Side chains at the interface of a VapC minibinder

The starting design is a 67-residue helical minibinder, modelled with its first and third helices against ribonuclease VapC from Gammaproteobacteria. All structures and binding effects here are model predictions, not experimental findings.

Target sequence: MIAVDTNVLVRLVVDDPDAPKQMDLAKALLQKAKQVFIPQIVQVELVWVLESAYGFDKASVITLLKQLQHSPCYVLQQPAQFTSALTHFENNPADFSDYLILATCVEHNQALHTFDKKFARLALVNLLKE

Starting binder: NLLRMMKSFMDLILENGRDFIDPETYEALKALAEEFDRETDPAEQERIYAAFLAVLEEEQERKRAAQ

Backbone model:
Amino acid sequence: MIAVDTNVLVRLVVDDPDAPKQMDLAKALLQKAKQVFIPQIVQVELVWVLESAYGFDKASVITLLKQLQHSPCYVLQQPAQFTSALTHFENNPADFSDYLILATCVEHNQALHTFDKKFARLALVNLLKE
Amino acid sequence: NLLRMMKSFMDLILENGRDFIDPETYEALKALAEEFDRETDPAEQERIYAAFLAVLEEEQERKRAAQ
């Protein structure tokens, strides 16, 4: 098993006709290593890249995150936190990263505070009001 | 775009996942991917893909329960 950064992971999960050599290298790496470890920071950065650089809508992001979750070839850092964040993301309007922050805070028994009304729709999240 | 993502994922699993998937489960996944390839109705392709994911999830649950 080996670890990947966001750029390598993108080459495994996104078909980009502008990067055929990098796609081939990433696929060969997975085939040789059998499994790739995906750090939690990379999980967050991947969503940002999919939305900003590739124009993925929310349904497409959710589809790809479910592929990470269901693949025996991908090993997620903190898989229970990833699952919790994905479930919240599917049902609520804030960012995936917000729900991953929440999952981390819940594990550490720390109350989370935000200015984001969309995020504070969850009862566990405390809204800071003026 | 979603159908291409579904196909690419199923190919990845069949090409790289064999060592992590029970033989009977692998044959079921392969049959579902072949059915996906033969199907022309996008709604039916999505249902076949959902079945593919369900088979993977059931395998993961069985492996967790065995630990």
């Amino acid at each position: 098993m080996i670890a990947v950064d966001t750029n390598v992971l993108v080459r495994l999960v996104v078909d980009d006709p502008d990067a055929p050599k990098q796609m081939d290298l990433a696929k060969a790496l997975l085939q040789k290593a059998k499994q790739v470890f995906i750090p939690q920071i990379v999980q967050v950065e991947l969503v940002w890249v999919l939305e900003s650089a590739y124009g993925f809508d929310k349904a497409s992001v959710i589809t790809l995150l479910k592929q990470l979750q269901h693949s025996p070839c991908y090993v997620l850092q903190q898989p229970a936190q990833f699952t919790s964040a994905l479930t919240h993301f599917e049902n609520n309007p804030a960012d995936f990263s917000d729900y991953l922050i929440l999952a981390t805070c819940v594990e550490h028994n720390q109350a989370l505070h935000t200015f984001d009304k969309k995020f504070a729709r969850l009862a566990l999240v405390n809204l800071l009001k003026e | 775009n979603l159908l291409r993502m579904m196909k690419s994922f199923m190919d990845l699993i069949l090409e790289n996942g064999r060592d992590f998937i029970d033989p009977e489960t692998y044959e079921a996944l392969k049959a579902l991917a072949e059915e996906f390839d033969r199907e022309t109705d996008p709604a039916e392709q999505e249902r076949i893909y959902a079945a593919f994911l369900a088979v993977l999830e059931e395998e993961q649950e069985r492996k967790r329960a065995a630990q």

Along the binder's first helix, Leu2 and Met5 lie near the target's Ser60 and Thr63, Phe9 covers its Gln67 and Ser71, and Leu12 meets its Leu30 and Cys73. Farther along, the binder's Asp19 forms a salt bridge with target Lys34, and its Phe20 and Ile21 rest against target Pro72. The binder's third helix gathers around target His70. Each step below modifies the running best and is compared with it.

Given Ile13Met/Leu56Phe, the model expects much weaker binding. The binder's Met13 extends from target Ser71 to Pro72, and its Phe56 presses against target His70 and Pro72, which leucine only grazed. However, binder Ile21, Leu53 and Gln60 lose contacts in this same area, suggesting that the longer or bulkier replacements crowd out their neighbours.

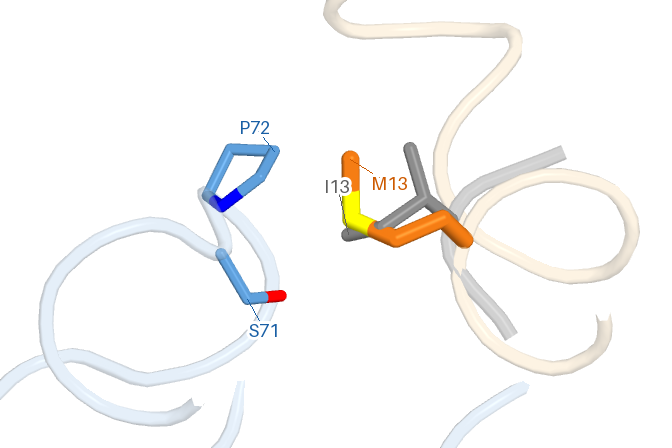
Ile13Met beside target Ser71 and Pro72, with the old side chain gray, the new one orange and target residues blue. In every panel, a dashed line is a polar contact in that particular model; the text counts only contacts that most of the models share.

For the Phe9Tyr/Glu57Arg variant, predicted affinity falls sharply. Tyrosine keeps the ring against target Gln67 and Ser71 and adds hydrogen bonding to the backbone there, while arginine touches target His70 as glutamate did. The contacts don't explain the loss, though burying a hydroxyl can cost more than its bonds repay.

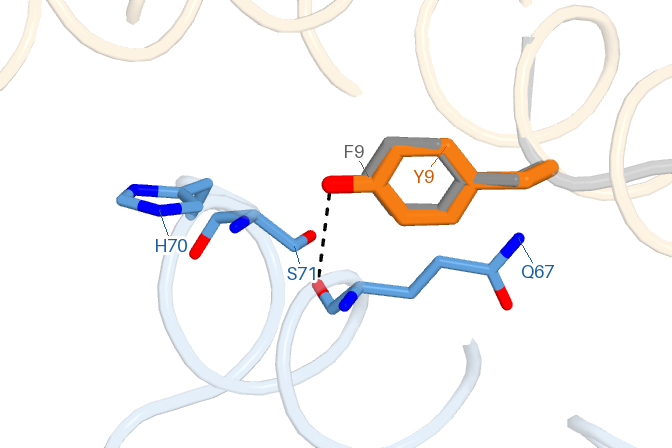
Phe9Tyr with target Gln67, His70 and Ser71.

Predicted binding, given Phe9Leu/Phe20Leu/Gln60His, drops steeply. The binder's Leu9 trades target Ser71 for Val13, and its Leu20 keeps target Pro72 but leaves Lys34 and Gln35. On the third helix, histidine lacks glutamine's hydrogen bond to the backbone of target His70. With neighbouring contacts also rearranged, no single replacement can be blamed.

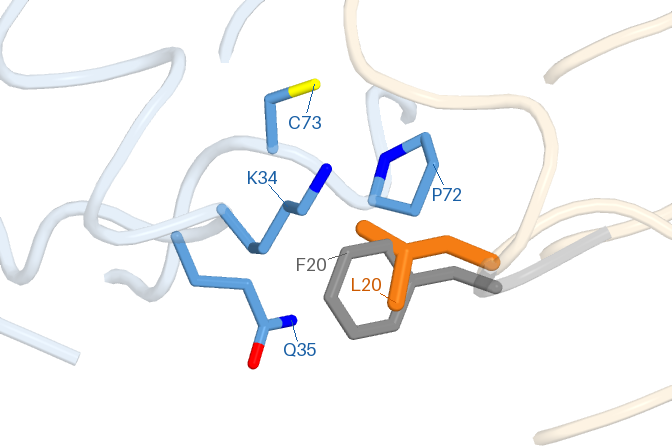
Phe20Leu with target Lys34, Gln35, Pro72 and Cys73.

Here's the takeaway for Phe9Tyr/Phe20Glu/Glu57Pro: predicted binding deteriorates badly. The model cannot place this binder reliably, so its contacts are unknown. Glutamate puts a charge where a ring covered target Pro72, and proline may disrupt the binder's third helix.

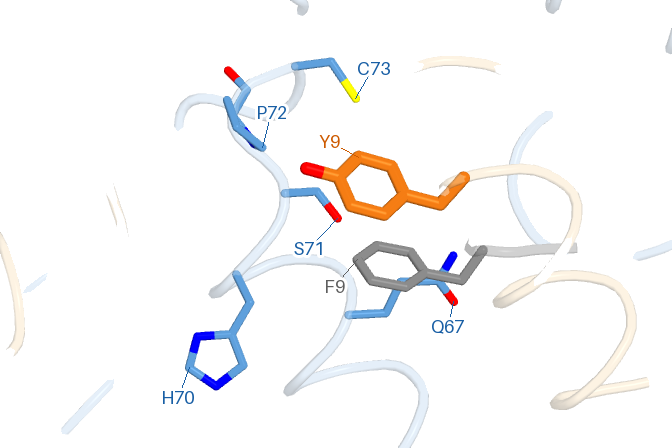
Phe9Tyr with target Gln67, His70, Ser71, Pro72 and Cys73.

With Phe9Tyr/Asp22Ala, the model expects binding to be greatly diminished. Tyrosine again bonds to the target backbone around Gln67 and Ser71, while the binder's Ile21 and Glu57 lose their contacts. Binder loop position 22 has no lasting target contact in either form. That casts suspicion on the tyrosine, although losing the aspartate could also unsettle the binder's fold.

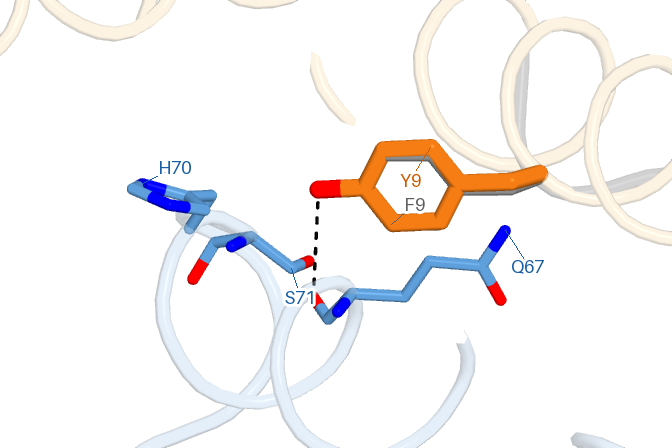
Phe9Tyr beside target Gln67, His70 and Ser71.

For Met5Thr/Phe9Leu, computed affinity falls far below the running best. Methionine spanned target Phe56, Ser60, Thr63 and Leu64, whereas the short, polar threonine retains only Leu64 and bonds to the backbone of target Asp15. Leucine again leaves target Ser71. The binder shifts, exchanging its salt bridge to target Lys34 for one to Asp15, perhaps because the smaller side chains no longer hold it in register.

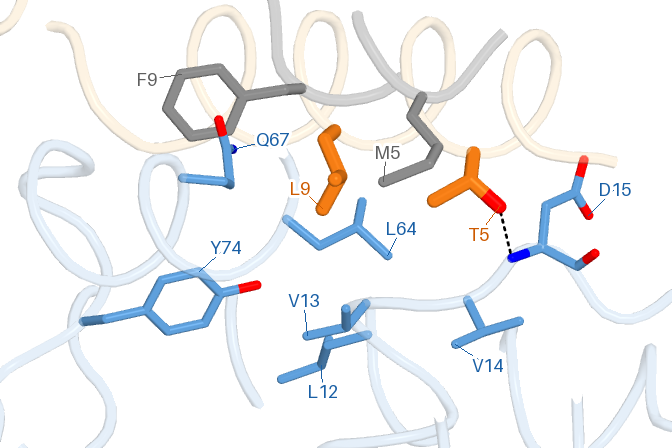
Met5Thr/Phe9Leu amid target residues including Val13, Asp15, Leu64 and Gln67.

Modelled binding, given Phe9His/Leu12Phe, drops a long way. The binder's His9 stays against target Gln67 and hydrogen-bonds to Ser71, and its Phe12 adds target Ser71 and Tyr74 to leucine's contacts. Meanwhile, binder Met5 and Tyr49 lose their hydrogen bonds to target Gln67. The smaller, more polar ring at position 9 may support that area poorly.

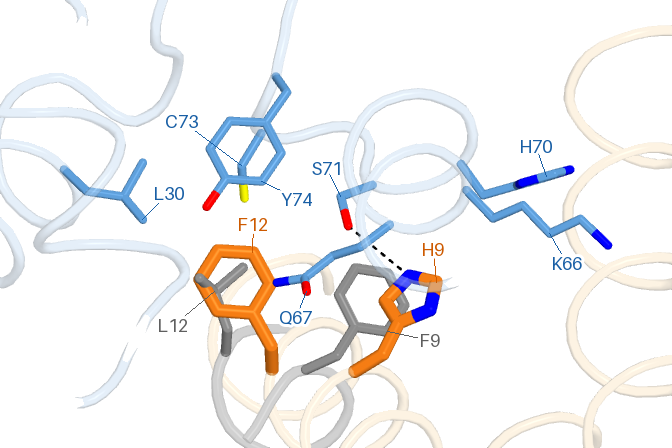
Phe9His/Leu12Phe amid target residues including Leu30, Gln67, Ser71, Cys73 and Tyr74.

The takeaway for Met5Arg/Asp19Gly/Phe20Tyr is that predicted binding deteriorates severely. No trustworthy placement emerges. Arginine brings a charge to the site by target Phe56 and Leu64, glycine removes the partner of target Lys34, and tyrosine adds a hydroxyl near target Pro72. Any of these could contribute.

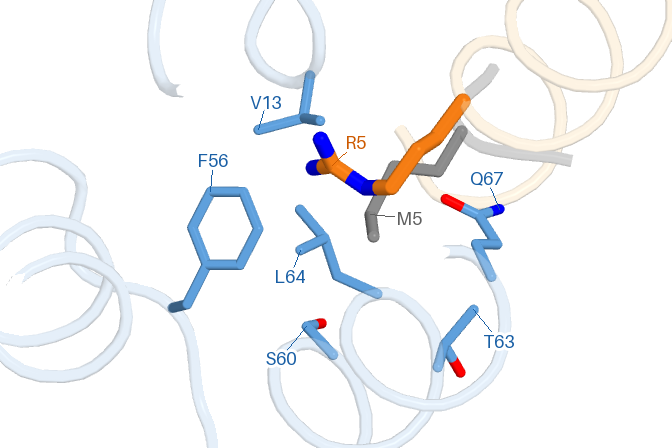
Met5Arg with target Val13, Phe56, Ser60, Thr63, Leu64 and Gln67.

Given Leu56Val/Glu57Asp, the model expects weaker binding. Valine, like leucine, only brushes target His70 and Pro72, and aspartate gains a hydrogen bond to His70. However, binder Ile21 leaves target Pro72, and binder Gln60 loses its hydrogen bond. Those losses may outweigh the new bond.

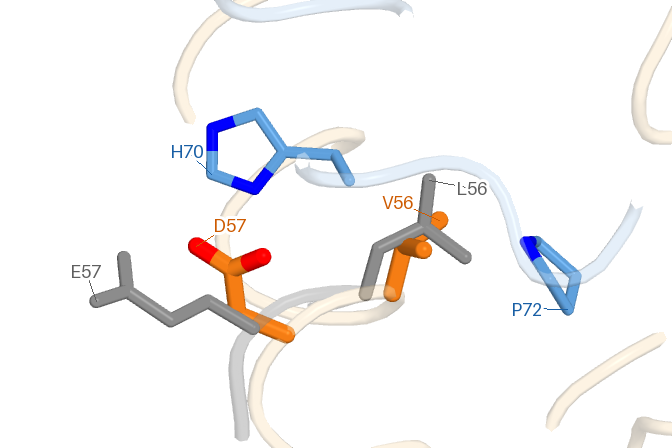
Leu56Val/Glu57Asp with target His70 and Pro72.

For the Phe9Met/Glu57Val variant, predicted affinity falls heavily. Methionine holds target Gln67 but gives up Ser71, and binder Met5 loses its backbone hydrogen bond to that glutamine. Valine still touches target His70. A flexible chain may be a poor substitute for a flat ring here, even though both are nonpolar.

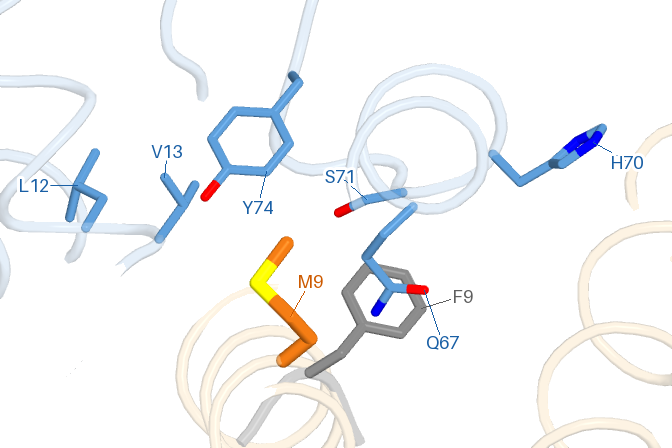
Phe9Met amid target residues including Val13, Gln67, His70 and Ser71.

Expected binding, given Leu2Ser/Phe9Lys, drops sharply. The model finds no dependable arrangement for the pair of proteins. Serine strips away the nonpolar bulk that lay against target Ser60 and Thr63, and lysine brings a charge to the ring's place by target Gln67. Both plausibly weaken the first helix's binding face.

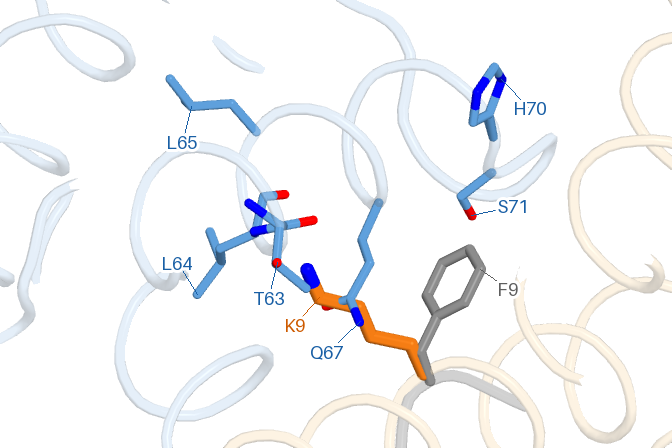
Phe9Lys, laid onto the earlier design's pose, near target residues including Gln67, His70 and Ser71.

Here's the takeaway for Met5Tyr/Asn16Tyr: predicted binding holds about steady. The binder's Tyr5 keeps target Phe56 and Leu64 and the backbone bond to Gln67, trading Ser60 and Thr63 for Val14. Its Tyr16 reaches beyond target Leu30 to Lys27 and Gln31. Both sites appear to have room for a ring, though a gain at one could mask a loss at the other. The running best stays.

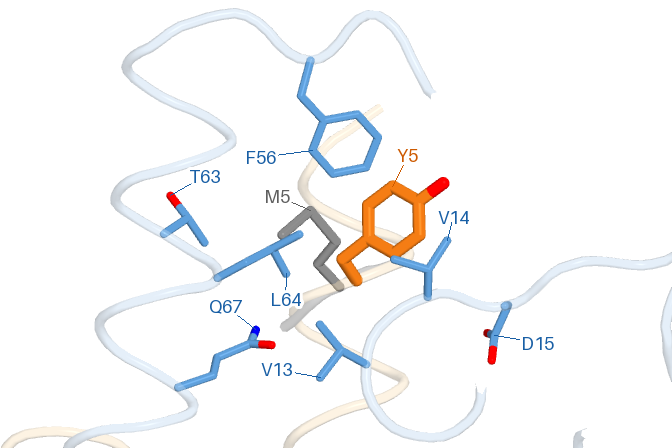
Met5Tyr amid target residues including Val14, Phe56, Leu64 and Gln67.

With Leu56Ile/Glu57Gly, the model expects essentially unaltered binding. Isoleucine sits more firmly against target His70, and binder Phe9 now touches that histidine too, while glycine nearly loses contact with it. The glutamate therefore looks dispensable, at least in this pairing. Neither replacement is carried forward.

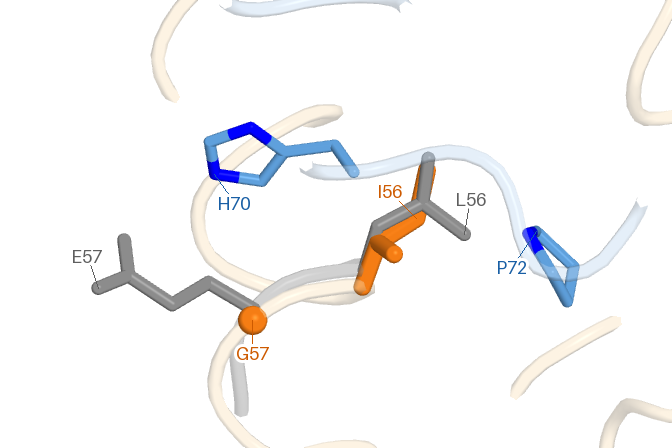
Leu56Ile/Glu57Gly with target His70 and Pro72.

For Leu2Ser/Gly17Asn/Asp19Ser, computed affinity falls far short of the running best. The binder's position is too uncertain to read contacts from. The serines remove a leucine by target Ser60 and the charge facing target Lys34, while asparagine adds polar bulk where glycine skimmed target Cys73. Both ends of the first helix may be loosened.

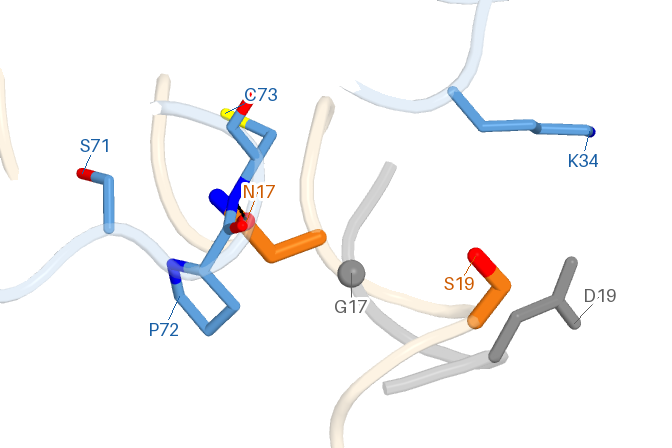
Gly17Asn/Asp19Ser with target Lys34, Ser71, Pro72 and Cys73.

Predicted binding, given Met5Leu/Phe20Leu, rises. The binder's Leu5 keeps target Phe56, Ser60 and the backbone bond to Gln67, with less contact at Thr63 and Leu64. Its Leu20 retains target Gln35 and Pro72 and exchanges Lys34 for Cys73. Leucine favors helices and has less flexibility to lose than methionine, which may help, but the credit belongs to the pair. Phe20Leu evidently need not be harmful, despite its earlier showing. This variant becomes the running best.

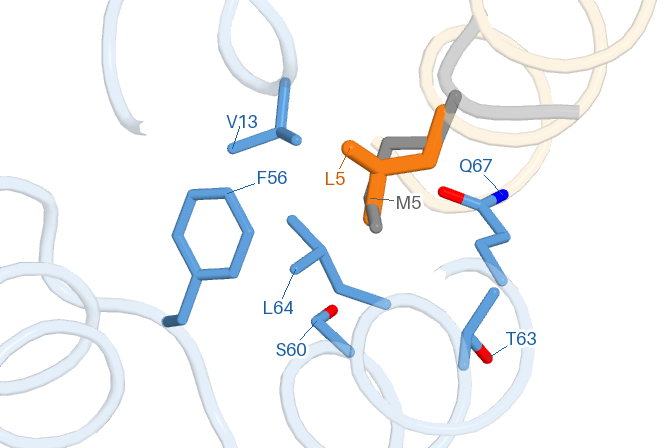
Met5Leu with target Val13, Phe56, Ser60, Thr63, Leu64 and Gln67.

The takeaway for Leu5Val/Phe9Tyr/Gln60Ser is that modelled binding deteriorates greatly. Valine touches target Leu64 but no longer reaches Phe56 or Ser60. Serine loses glutamine's hold on target His70, and binder Leu56 also leaves that residue. Tyrosine makes its familiar bonds to the target backbone, which apparently cannot make up for the rest.

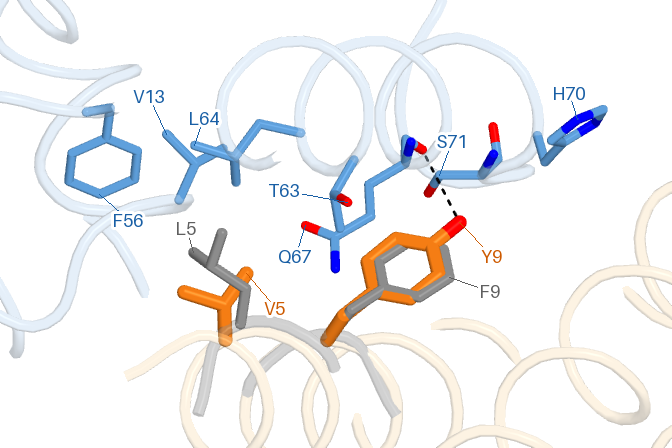
Leu5Val/Phe9Tyr amid target residues including Phe56, Leu64, Gln67 and Ser71.

Given Leu12Phe/Gly17Ala/Thr25Ser, the model expects improved binding. The binder's Phe12 keeps target Leu30 and Cys73 and adds Tyr74. Alanine sets a methyl group against target Pro72 and should steady the helix relative to glycine, while Ser25, in the second helix, makes no consistent target contact. Binder Phe9 gains target His70, though binder Glu57 loses it and Gln60 gives up its bond there. Better nonpolar packing probably outweighs those losses, and the result suggests that Phe9His was the trouble when Leu12Phe appeared earlier. All three replacements enter the running best.

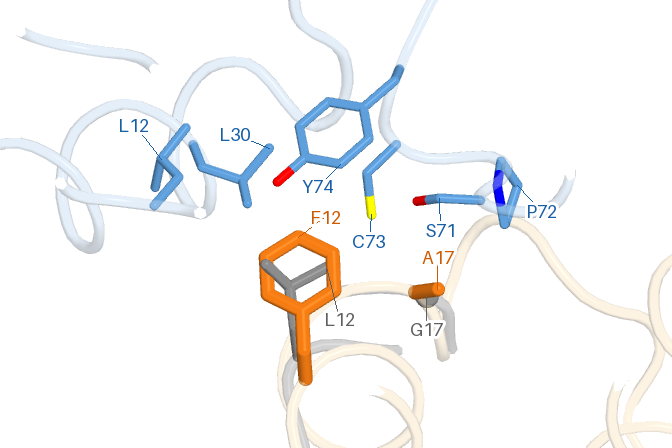
Leu12Phe/Gly17Ala amid target residues including Leu30, Pro72, Cys73 and Tyr74.

For the Asn16Gln/Tyr49Leu/Leu53Ser variant, predicted affinity falls steeply. The model cannot settle on a binding position. Glutamine is a mild change beside target Leu30, but leucine cannot make tyrosine's hydrogen bond to target Gln67, and serine offers little surface to target His70. The third-helix replacements seem the likelier cause.

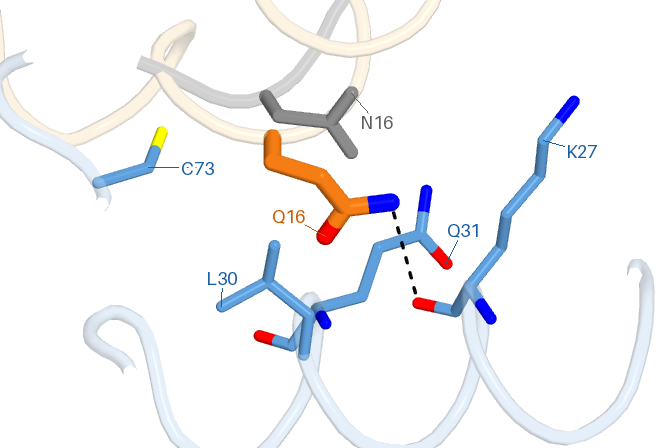
Asn16Gln with target Lys27, Leu30, Gln31 and Cys73.

Computed binding, given Asn16Ser/Ile21Ala/Leu56Asn, drops drastically. The binder adopts a different pose: its Ser16 meets target Gln67 instead of Leu30, its Ala21 loses target Pro72, and its Asn56 leaves target His70 to hover by Thr63 and Gln67. Removing nonpolar bulk around the histidine and proline may leave too little to fix the orientation.

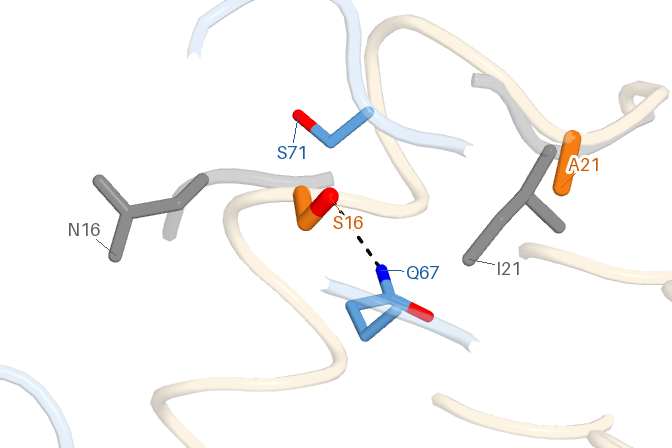
Asn16Ser/Ile21Ala with target Gln67 and Ser71, the old binder laid onto the new pose.

The best design overall carries Met5Leu/Leu12Phe/Gly17Ala/Phe20Leu/Thr25Ser. It is predicted to bind far better than the starting design, and the model is confident in its interface.

Final binder: NLLRLMKSFMDFILENARDLIDPESYEALKALAEEFDRETDPAEQERIYAAFLAVLEEEQERKRAAQ

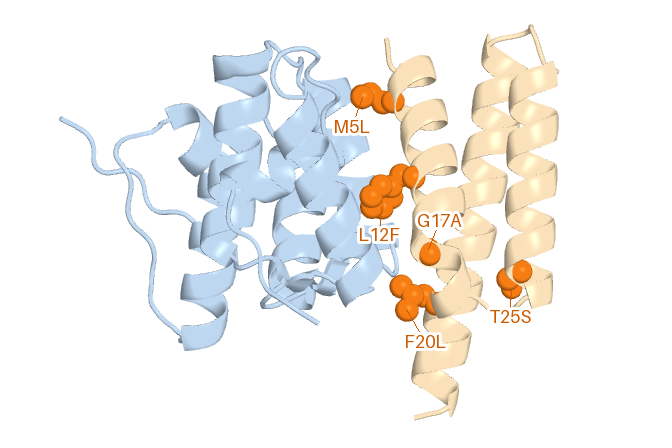
The final complex, with the target pale blue, the binder pale orange and side chains that differ from the start as orange spheres.

Against this target, the predictions favor a largely nonpolar face on the binder's first helix. Phenylalanine at position 9, over target Gln67, His70 and Ser71, is the clearest preference: every variant replacing it is predicted to be much worse, although each carries other changes too. Position 5 suits leucine, or another nonpolar side chain able to reach target Phe56, with Leu2 alongside. The favored combination also has Phe12 by target Leu30, Cys73 and Tyr74, and Ala17, Leu20 and Ile21 around target Pro72.

The predictions also support keeping the binder's Asp19 opposite target Lys34, its Tyr49 bonded to target Gln67, and its Leu53 and a medium-sized nonpolar residue at 56 against target His70. Binder Gln60, which ends up bonded to the backbone of target Gln69, is worth retaining, while positions 16 and 57 look more forgiving. The modelled results argue against short or charged side chains at position 5, polar replacements on the nonpolar face, crowding between target His70 and Pro72, and giving up a well-fitted contact for an extra hydrogen bond.